The target is a DUF7455 domain-containing protein from unclassified Caudoviricetes.

Target sequence: MEPVVAEPEVEATEERPLSNRLNHSDRCDACGAQAFVWATMPNAKEGLRYCSHHFNKYEAKLREYAIDIVDERYKINLKASASSPD

Starting nanobody, numbered sequentially along the chain: QVQLQESGGGLVQAGGSLRLSCAASGGDISDYTMAWFRQAPGKAREFAAGISPNGRSTDYEDSVKGRFTISRDNAKNTMYLQMNSLKPEDTAVYYCAAFVLPVRASRLREFNMNYWGKGTQVTVSS

All the structures and effects described here are model predictions, and none has been checked by experiment.

We begin with D31L/R104L/R107Y. The binder's D31, in CDR1, rests against target Y58 and hydrogen-bonds to it. In CDR3, R104 and R107 both form salt bridges with target D29, and R107 also bonds to the backbone of target G47. What these mutations do, basically, is sharply reduce predicted binding. The variant cannot be placed reliably on the target, so the starting sequence remains our working design. Removing both positive partners of an aspartate is a plausible cause, but the three changes cannot be separated here.

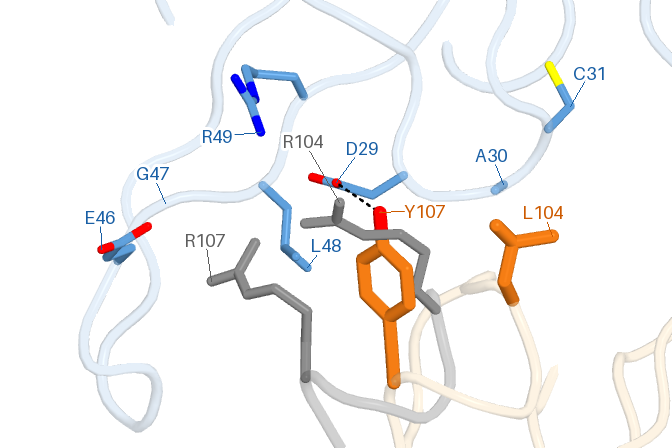
R107Y and R104L near target D29, G47 and R49, with old side chains in gray, new ones in orange and target residues in blue. Only one of the repeated predictions is pictured each time, with dashes for its possible hydrogen bonds; the text goes by what most predictions agree on, which may be fewer bonds.

D31K reverses the charge of the binder aspartate that touches and hydrogen-bonds to target Y58. The prediction for D31K: binding improves over the working design, and we carry it forward. The lysine still lies against Y58 and bonds to it through its own backbone, while binder V100 loses a backbone hydrogen bond to target K61. These contacts do not readily explain the gain.

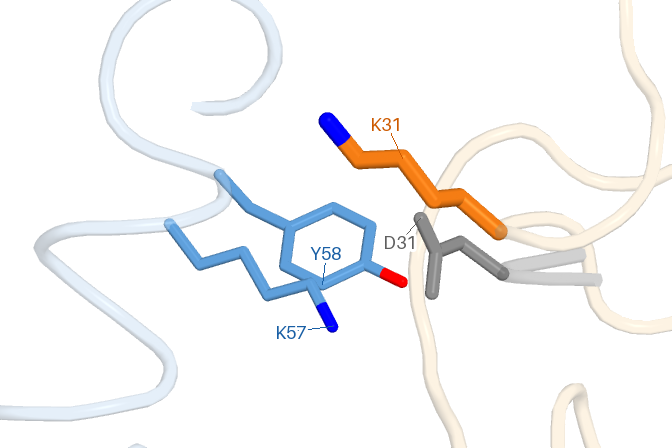
D31K beside target K57 and Y58.

K31R exchanges that lysine, whose partner is target Y58, for arginine. As a variant of the working design, K31R is predicted to be a stronger binder, and it is kept. Arginine preserves the Y58 contacts, lies along target K57 and hydrogen-bonds to the K57 backbone. Its long side chain ends in a flat group rich in hydrogen-bond donors, and the added contacts probably outweigh the cost of bringing two positive charges together.

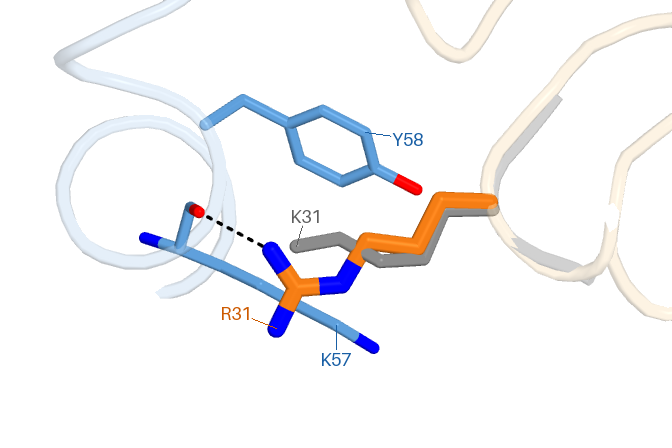
K31R beside target K57 and Y58.

Next door in CDR1, S30I replaces a serine that has no lasting contact with the target. In the presence of S30I, modelled binding appears greatly diminished, so serine stays. Isoleucine finds no steady partner either. Binder R104 gains contact with target D29, but binder R31 no longer rests on target K57. A branched side chain may disturb the loop that presents R31, which would let a residue matter without touching the target.

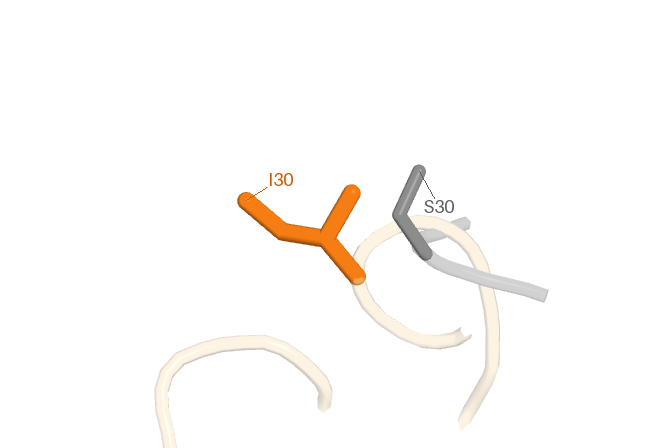
S30I, with no target residue close enough to be drawn.

Consider L101D/R107D/F111I, all in CDR3. Binder L101 sits among target M41, L48, K61 and L62, binder R107 pairs with target D29, and binder F111 covers target M41, A44 and L48. The combination greatly worsens predicted binding and is dropped. No dependable bound arrangement emerges. A carboxylate in a largely hydrophobic patch and another facing D29 are both likely liabilities, although neither is tested alone.

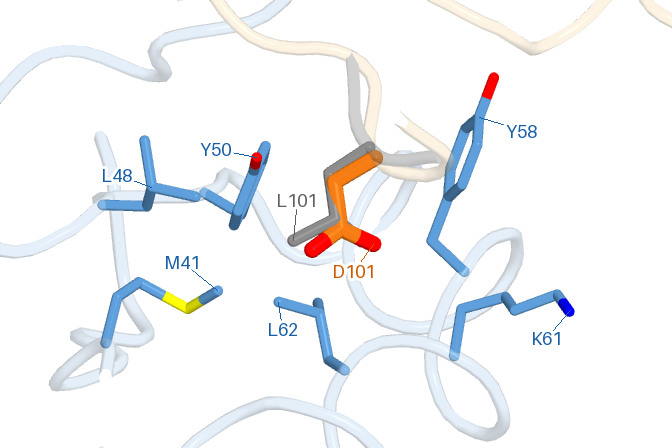
L101D, laid onto the earlier design's pose, among target M41, L48, K61 and L62.

V103I adds one carbon to a CDR3 valine that leans on target L48. What V103I does, in the model, is leave binding about as it was, and the working design keeps valine. Isoleucine touches the same leucine, which suggests that the extra carbon fits but finds little to do.

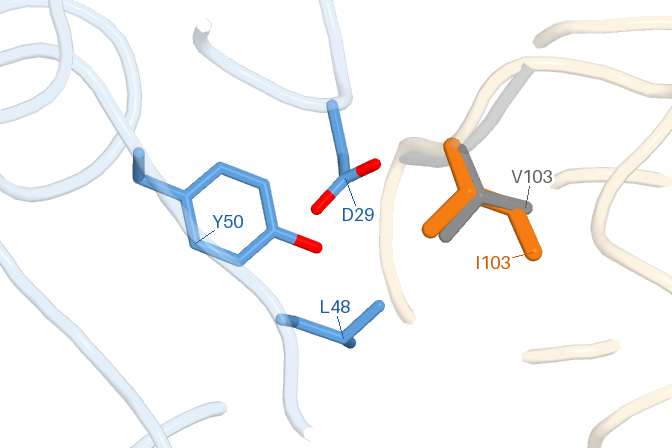
V103I near target D29, L48 and Y50.

R31S shortens the binder side chain that spans target K57 and Y58. The computed result for R31S: binding deteriorates steeply versus the working design. Serine keeps contact with Y58, including the backbone hydrogen bond, but loses K57. Binder L101 also leaves target M41, and binder R107 fits less closely against target D29. Serine is probably too short to do arginine's job, and R31 stays.

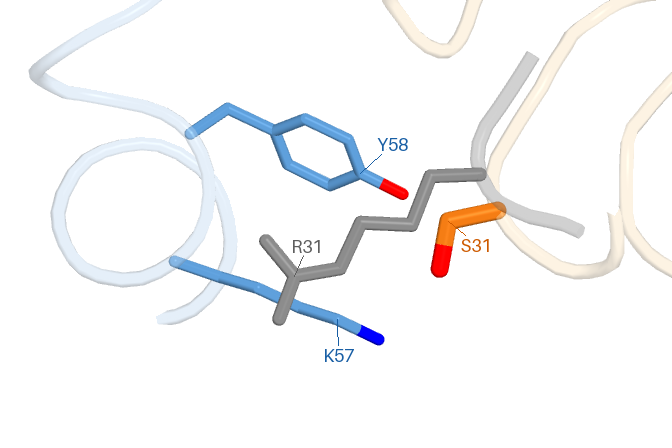
R31S next to target K57 and Y58.

Y32T/L101Q/F111L alters both CDR1 and CDR3. Binder Y32 only grazes target K61, whereas binder L101 and F111 share the hydrophobic surface around target M41 and L48. This variant is expected to be a far weaker binder than the working design and is set aside. Its position on the target is too uncertain for us to read contacts. A polar amide may suit the L101 site poorly, but the two lost aromatic rings could also contribute.

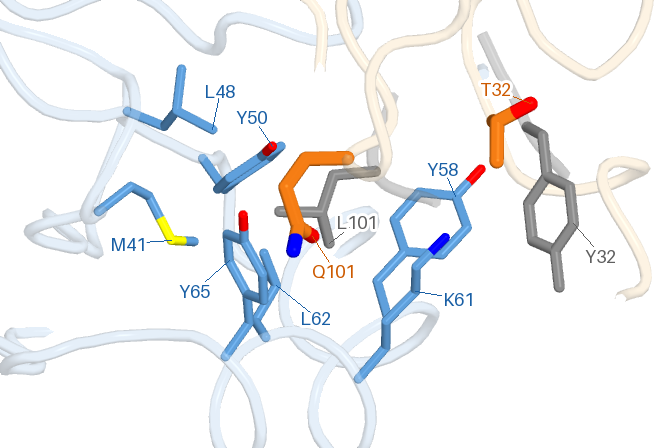
L101Q and Y32T, with target residues including M41, L48, K61, L62 and Y65.

L101V/F111I/N114Y shrinks the same two hydrophobic binder residues and enlarges N114, a CDR3 residue touching target Y65. In the presence of these mutations, predicted binding appears much diminished, and none is kept. V101 retains only target L62, and I111 only target A44. Y114 reaches target M41, N43 and Y65, with a hydrogen bond to N43, and binder R104 gains a bond to the backbone of target C28. Meanwhile, binder R31 loses target K57 and its bond to Y58. The new contacts apparently cannot repay the thinner hydrophobic packing and the losses in CDR1.

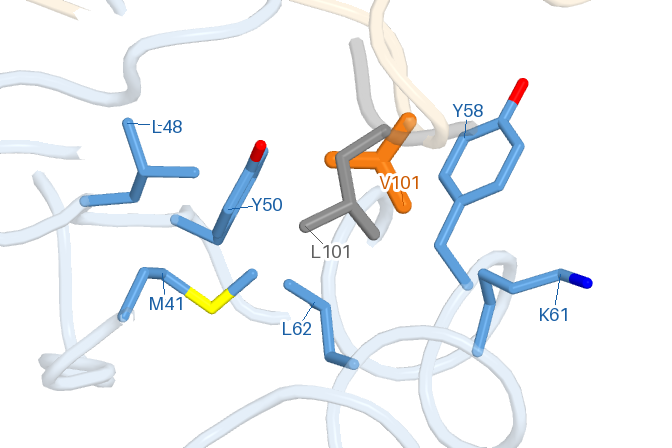
L101V among target M41, L48, K61 and L62.

Consider P102Y. This CDR3 proline nestles among target A30, Y50 and Y58, and its backbone hydrogen-bonds to Y50. The mutation worsens computed binding by a wide margin, so proline stays. Tyrosine keeps A30, Y58 and the backbone bond, and binder N114 gains a bond to target Y65, but the packing against Y50 is gone. Proline's compact ring probably fits between the aromatic residues while also restraining the loop.

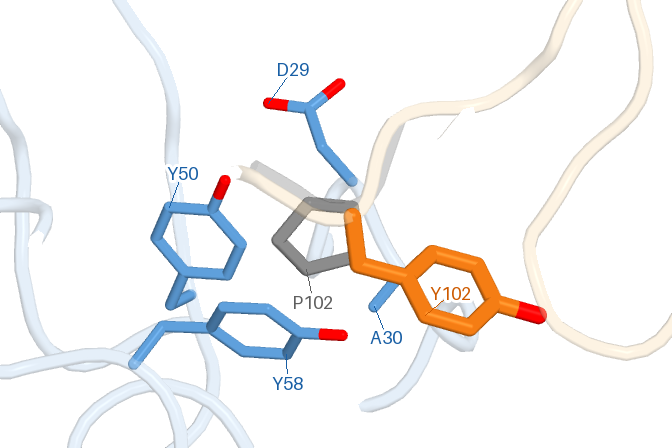
P102Y among target A30, Y50 and Y58.

R107F replaces the binder arginine that lies against target D29, forms a salt bridge with it and bonds to the backbone of target G47. What R107F does is cut predicted binding severely, and it is discarded. Phenylalanine still touches D29 but supplies neither charge nor a hydrogen-bond donor. Merely filling the space beside this carboxylate seems insufficient.

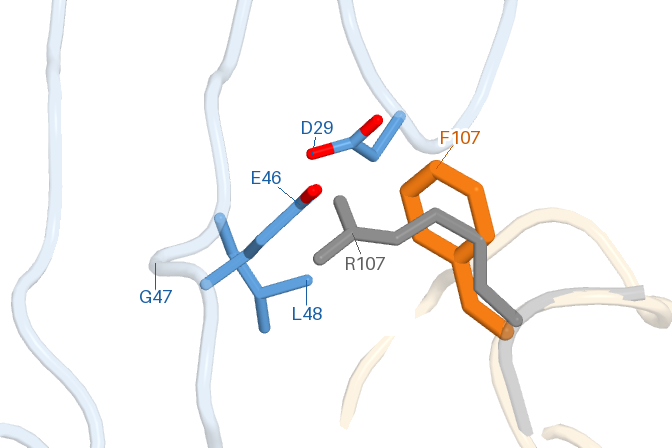
R107F near target D29, G47 and L48.

R107Y puts a ring with a hydroxyl in place of that same partner of target D29 and G47. The prediction for R107Y: binding falls far below that of the working design, which keeps arginine. Tyrosine hydrogen-bonds to D29 and touches both it and target L48, but the salt bridge and the G47 bond are absent. A neutral hydrogen bond appears to be a poor substitute for a charge pair here.

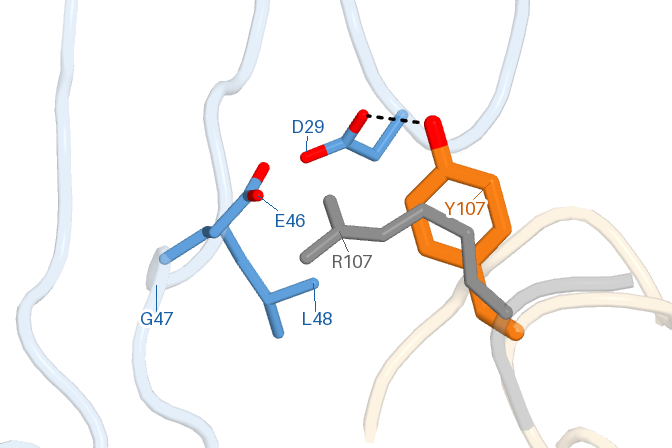
R107Y near target D29, G47 and L48.

Back in CDR1, R31Q puts a fairly long, neutral side chain where arginine engages target K57 and Y58. As a variant of the working design, R31Q is computed to be a much weaker binder and is not retained. Like serine, glutamine holds Y58 and misses K57. Being able to donate hydrogen bonds is apparently not enough without arginine's reach or shape.

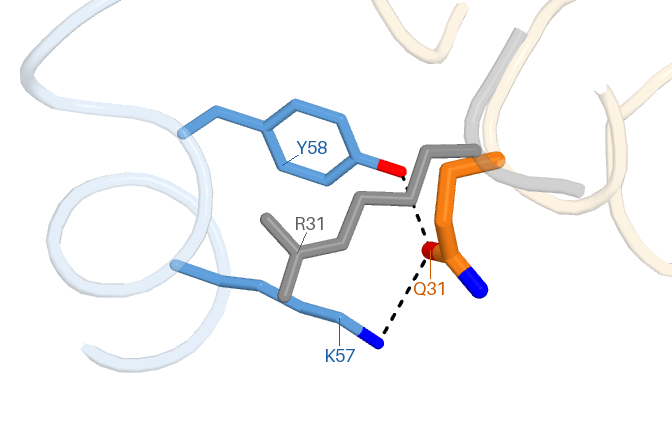
R31Q alongside target K57 and Y58.

R31A trims the same arginine, with its hold on target K57 and Y58, to a methyl group. In the presence of R31A, modelled binding appears diminished, and arginine again stays. Only the backbone bond to Y58 survives. The loss fits a role for the K57 contacts, but the contacts do not explain why alanine costs less than serine or glutamine.

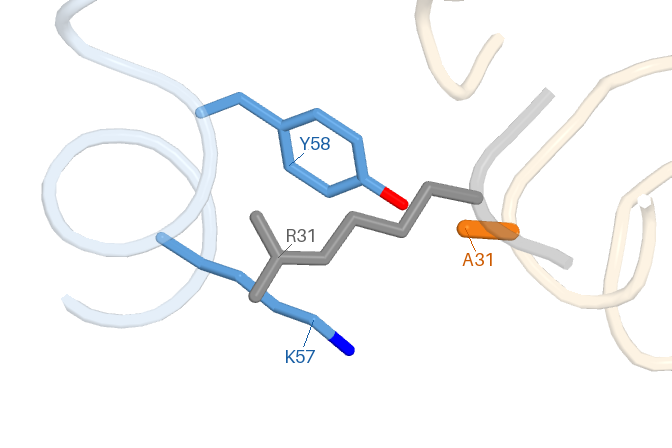
R31A alongside target K57 and Y58.

Consider V103Y, which swaps the small binder residue on target L48 for a large aromatic one. It worsens predicted binding greatly and is left behind. The model settles on no trustworthy complex, so we can only infer that the ring is too bulky for this part of the interface.

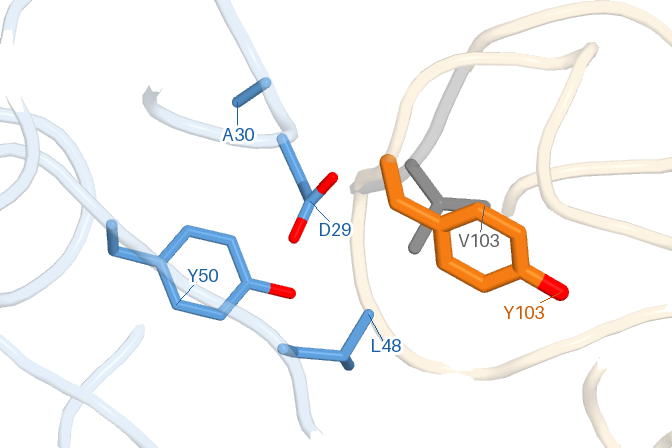
V103Y near target D29, A30, L48 and Y50.

V103M replaces that valine on target L48 with a longer, flexible, unbranched side chain. What V103M does, basically, is reduce expected binding, so it is not adopted. Methionine still touches L48, binder P102 gains target H54, and binder N112 gains hydrogen bonding with target N43. However, binder R104 loses its salt bridge to target D29, and binder R107 no longer fits snugly against that aspartate. The longer side chain may shift the loop, consistent with a preference for compact, branched residues here.

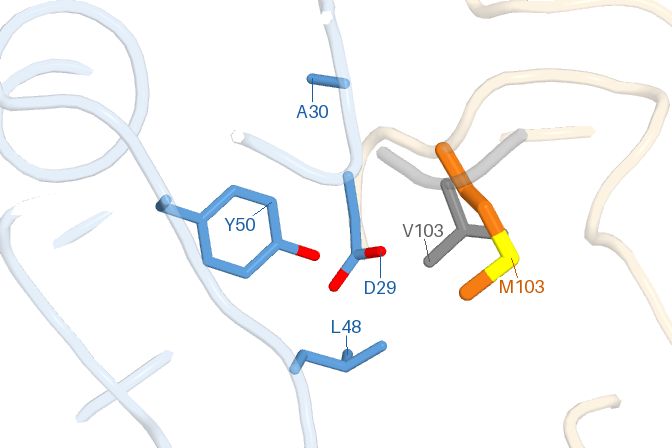
V103M near target D29, A30, L48 and Y50.

V103I/R107K/F111Y makes three conservative changes in CDR3. Beforehand, V103 touches target L48, R107 engages target D29 and G47, and F111 covers target M41, A44 and L48. The prediction for the trio: binding improves, and this variant becomes the working design. I103 only brushes target D29, A30 and L48. K107 keeps the D29 salt bridge without the G47 bond, Y111 lies against target A44 and K45, and binder N112 gains backbone-mediated hydrogen bonding with target N43. Binder R104 gives up its salt bridge, but neither it nor residue 107 now sits close to the positive charge of target R49, and the like-charge approach of binder R31 to target K57 also disappears.

Less repulsion and the new bonding may explain the gain, although V103M shares some of these shifts and fares worse. V103I alone is about neutral, which points toward the other two mutations or the combination, without singling out any one.

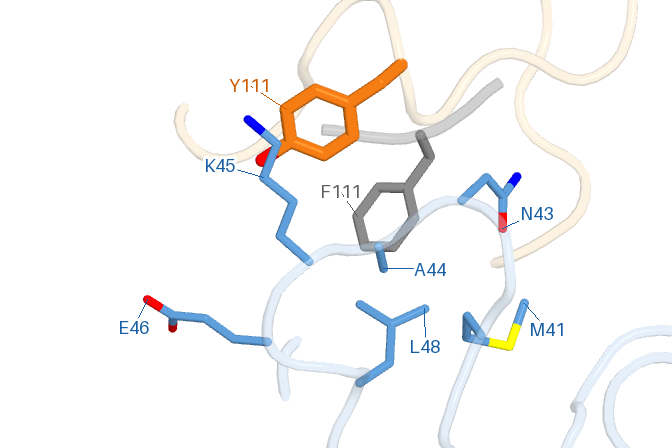
F111Y near target M41, N43, A44, K45 and L48.

P102S puts a small polar residue in place of the binder proline, which now contacts target A30, Y50, H54 and Y58. As a variant of the working design, P102S is predicted to be a far weaker binder, and proline is retained. Serine keeps the backbone bond to Y50 but rests only on Y58. Binder K107 draws closer to target D29 and to the like charge of target R49. Both serine and tyrosine preserve the backbone bond, so proline's value probably lies in the fit and rigidity of its ring.

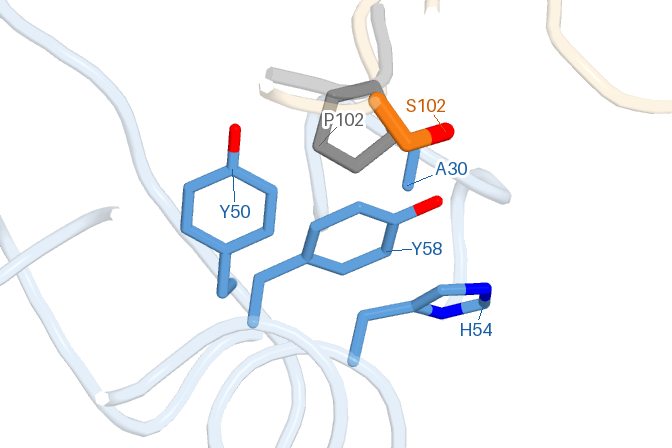
P102S among target A30, Y50, H54 and Y58.

The best design overall carries D31R/V103I/R107K/F111Y relative to the start. It is predicted to bind far better than the starting nanobody, and its interface is modelled with confidence.

Final sequence: QVQLQESGGGLVQAGGSLRLSCAASGGDISRYTMAWFRQAPGKAREFAAGISPNGRSTDYEDSVKGRFTISRDNAKNTMYLQMNSLKPEDTAVYYCAAFVLPIRASKLREYNMNYWGKGTQVTVSS

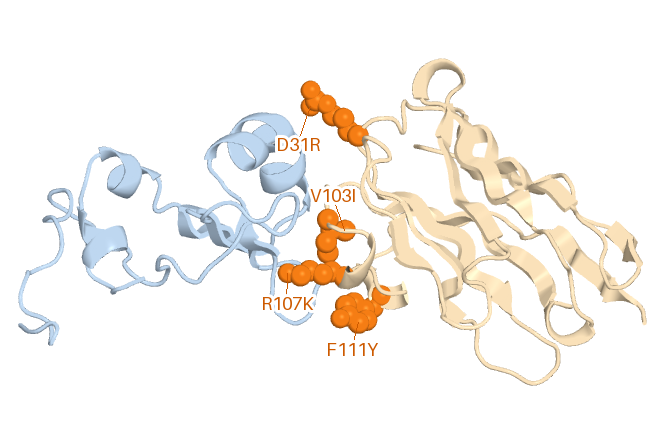
The whole final complex, with the target in pale blue, the binder in pale orange and side chains that differ from the start as orange spheres.

What, then, does this target want from a binder? The predictions favor a hydrophobic center in CDR3, with leucine at 101 against target M41, Y58, K61 and L62, and proline at 102 among target A30, Y50, H54 and Y58. The evidence for proline is direct, whereas leucine is only ever changed together with other residues. Binder F99 and V100 extend this surface onto target L48, K61 and Y65, and position 103 is best served by valine or isoleucine.

Around that center, the predictions favor arginine at binder position 31 to span target K57 and Y58, and a positive side chain at 107 to pair with target D29, whose backbone also bonds to that of binder R104. An aromatic residue at 111 near target A44 looks suitable, although that evidence comes only from combined mutations. They argue against shorter side chains at 31, isoleucine at 30, replacing the proline at 102, long or bulky residues at 103 and neutral rings at 107, and, more tentatively, against polar or smaller residues at 101.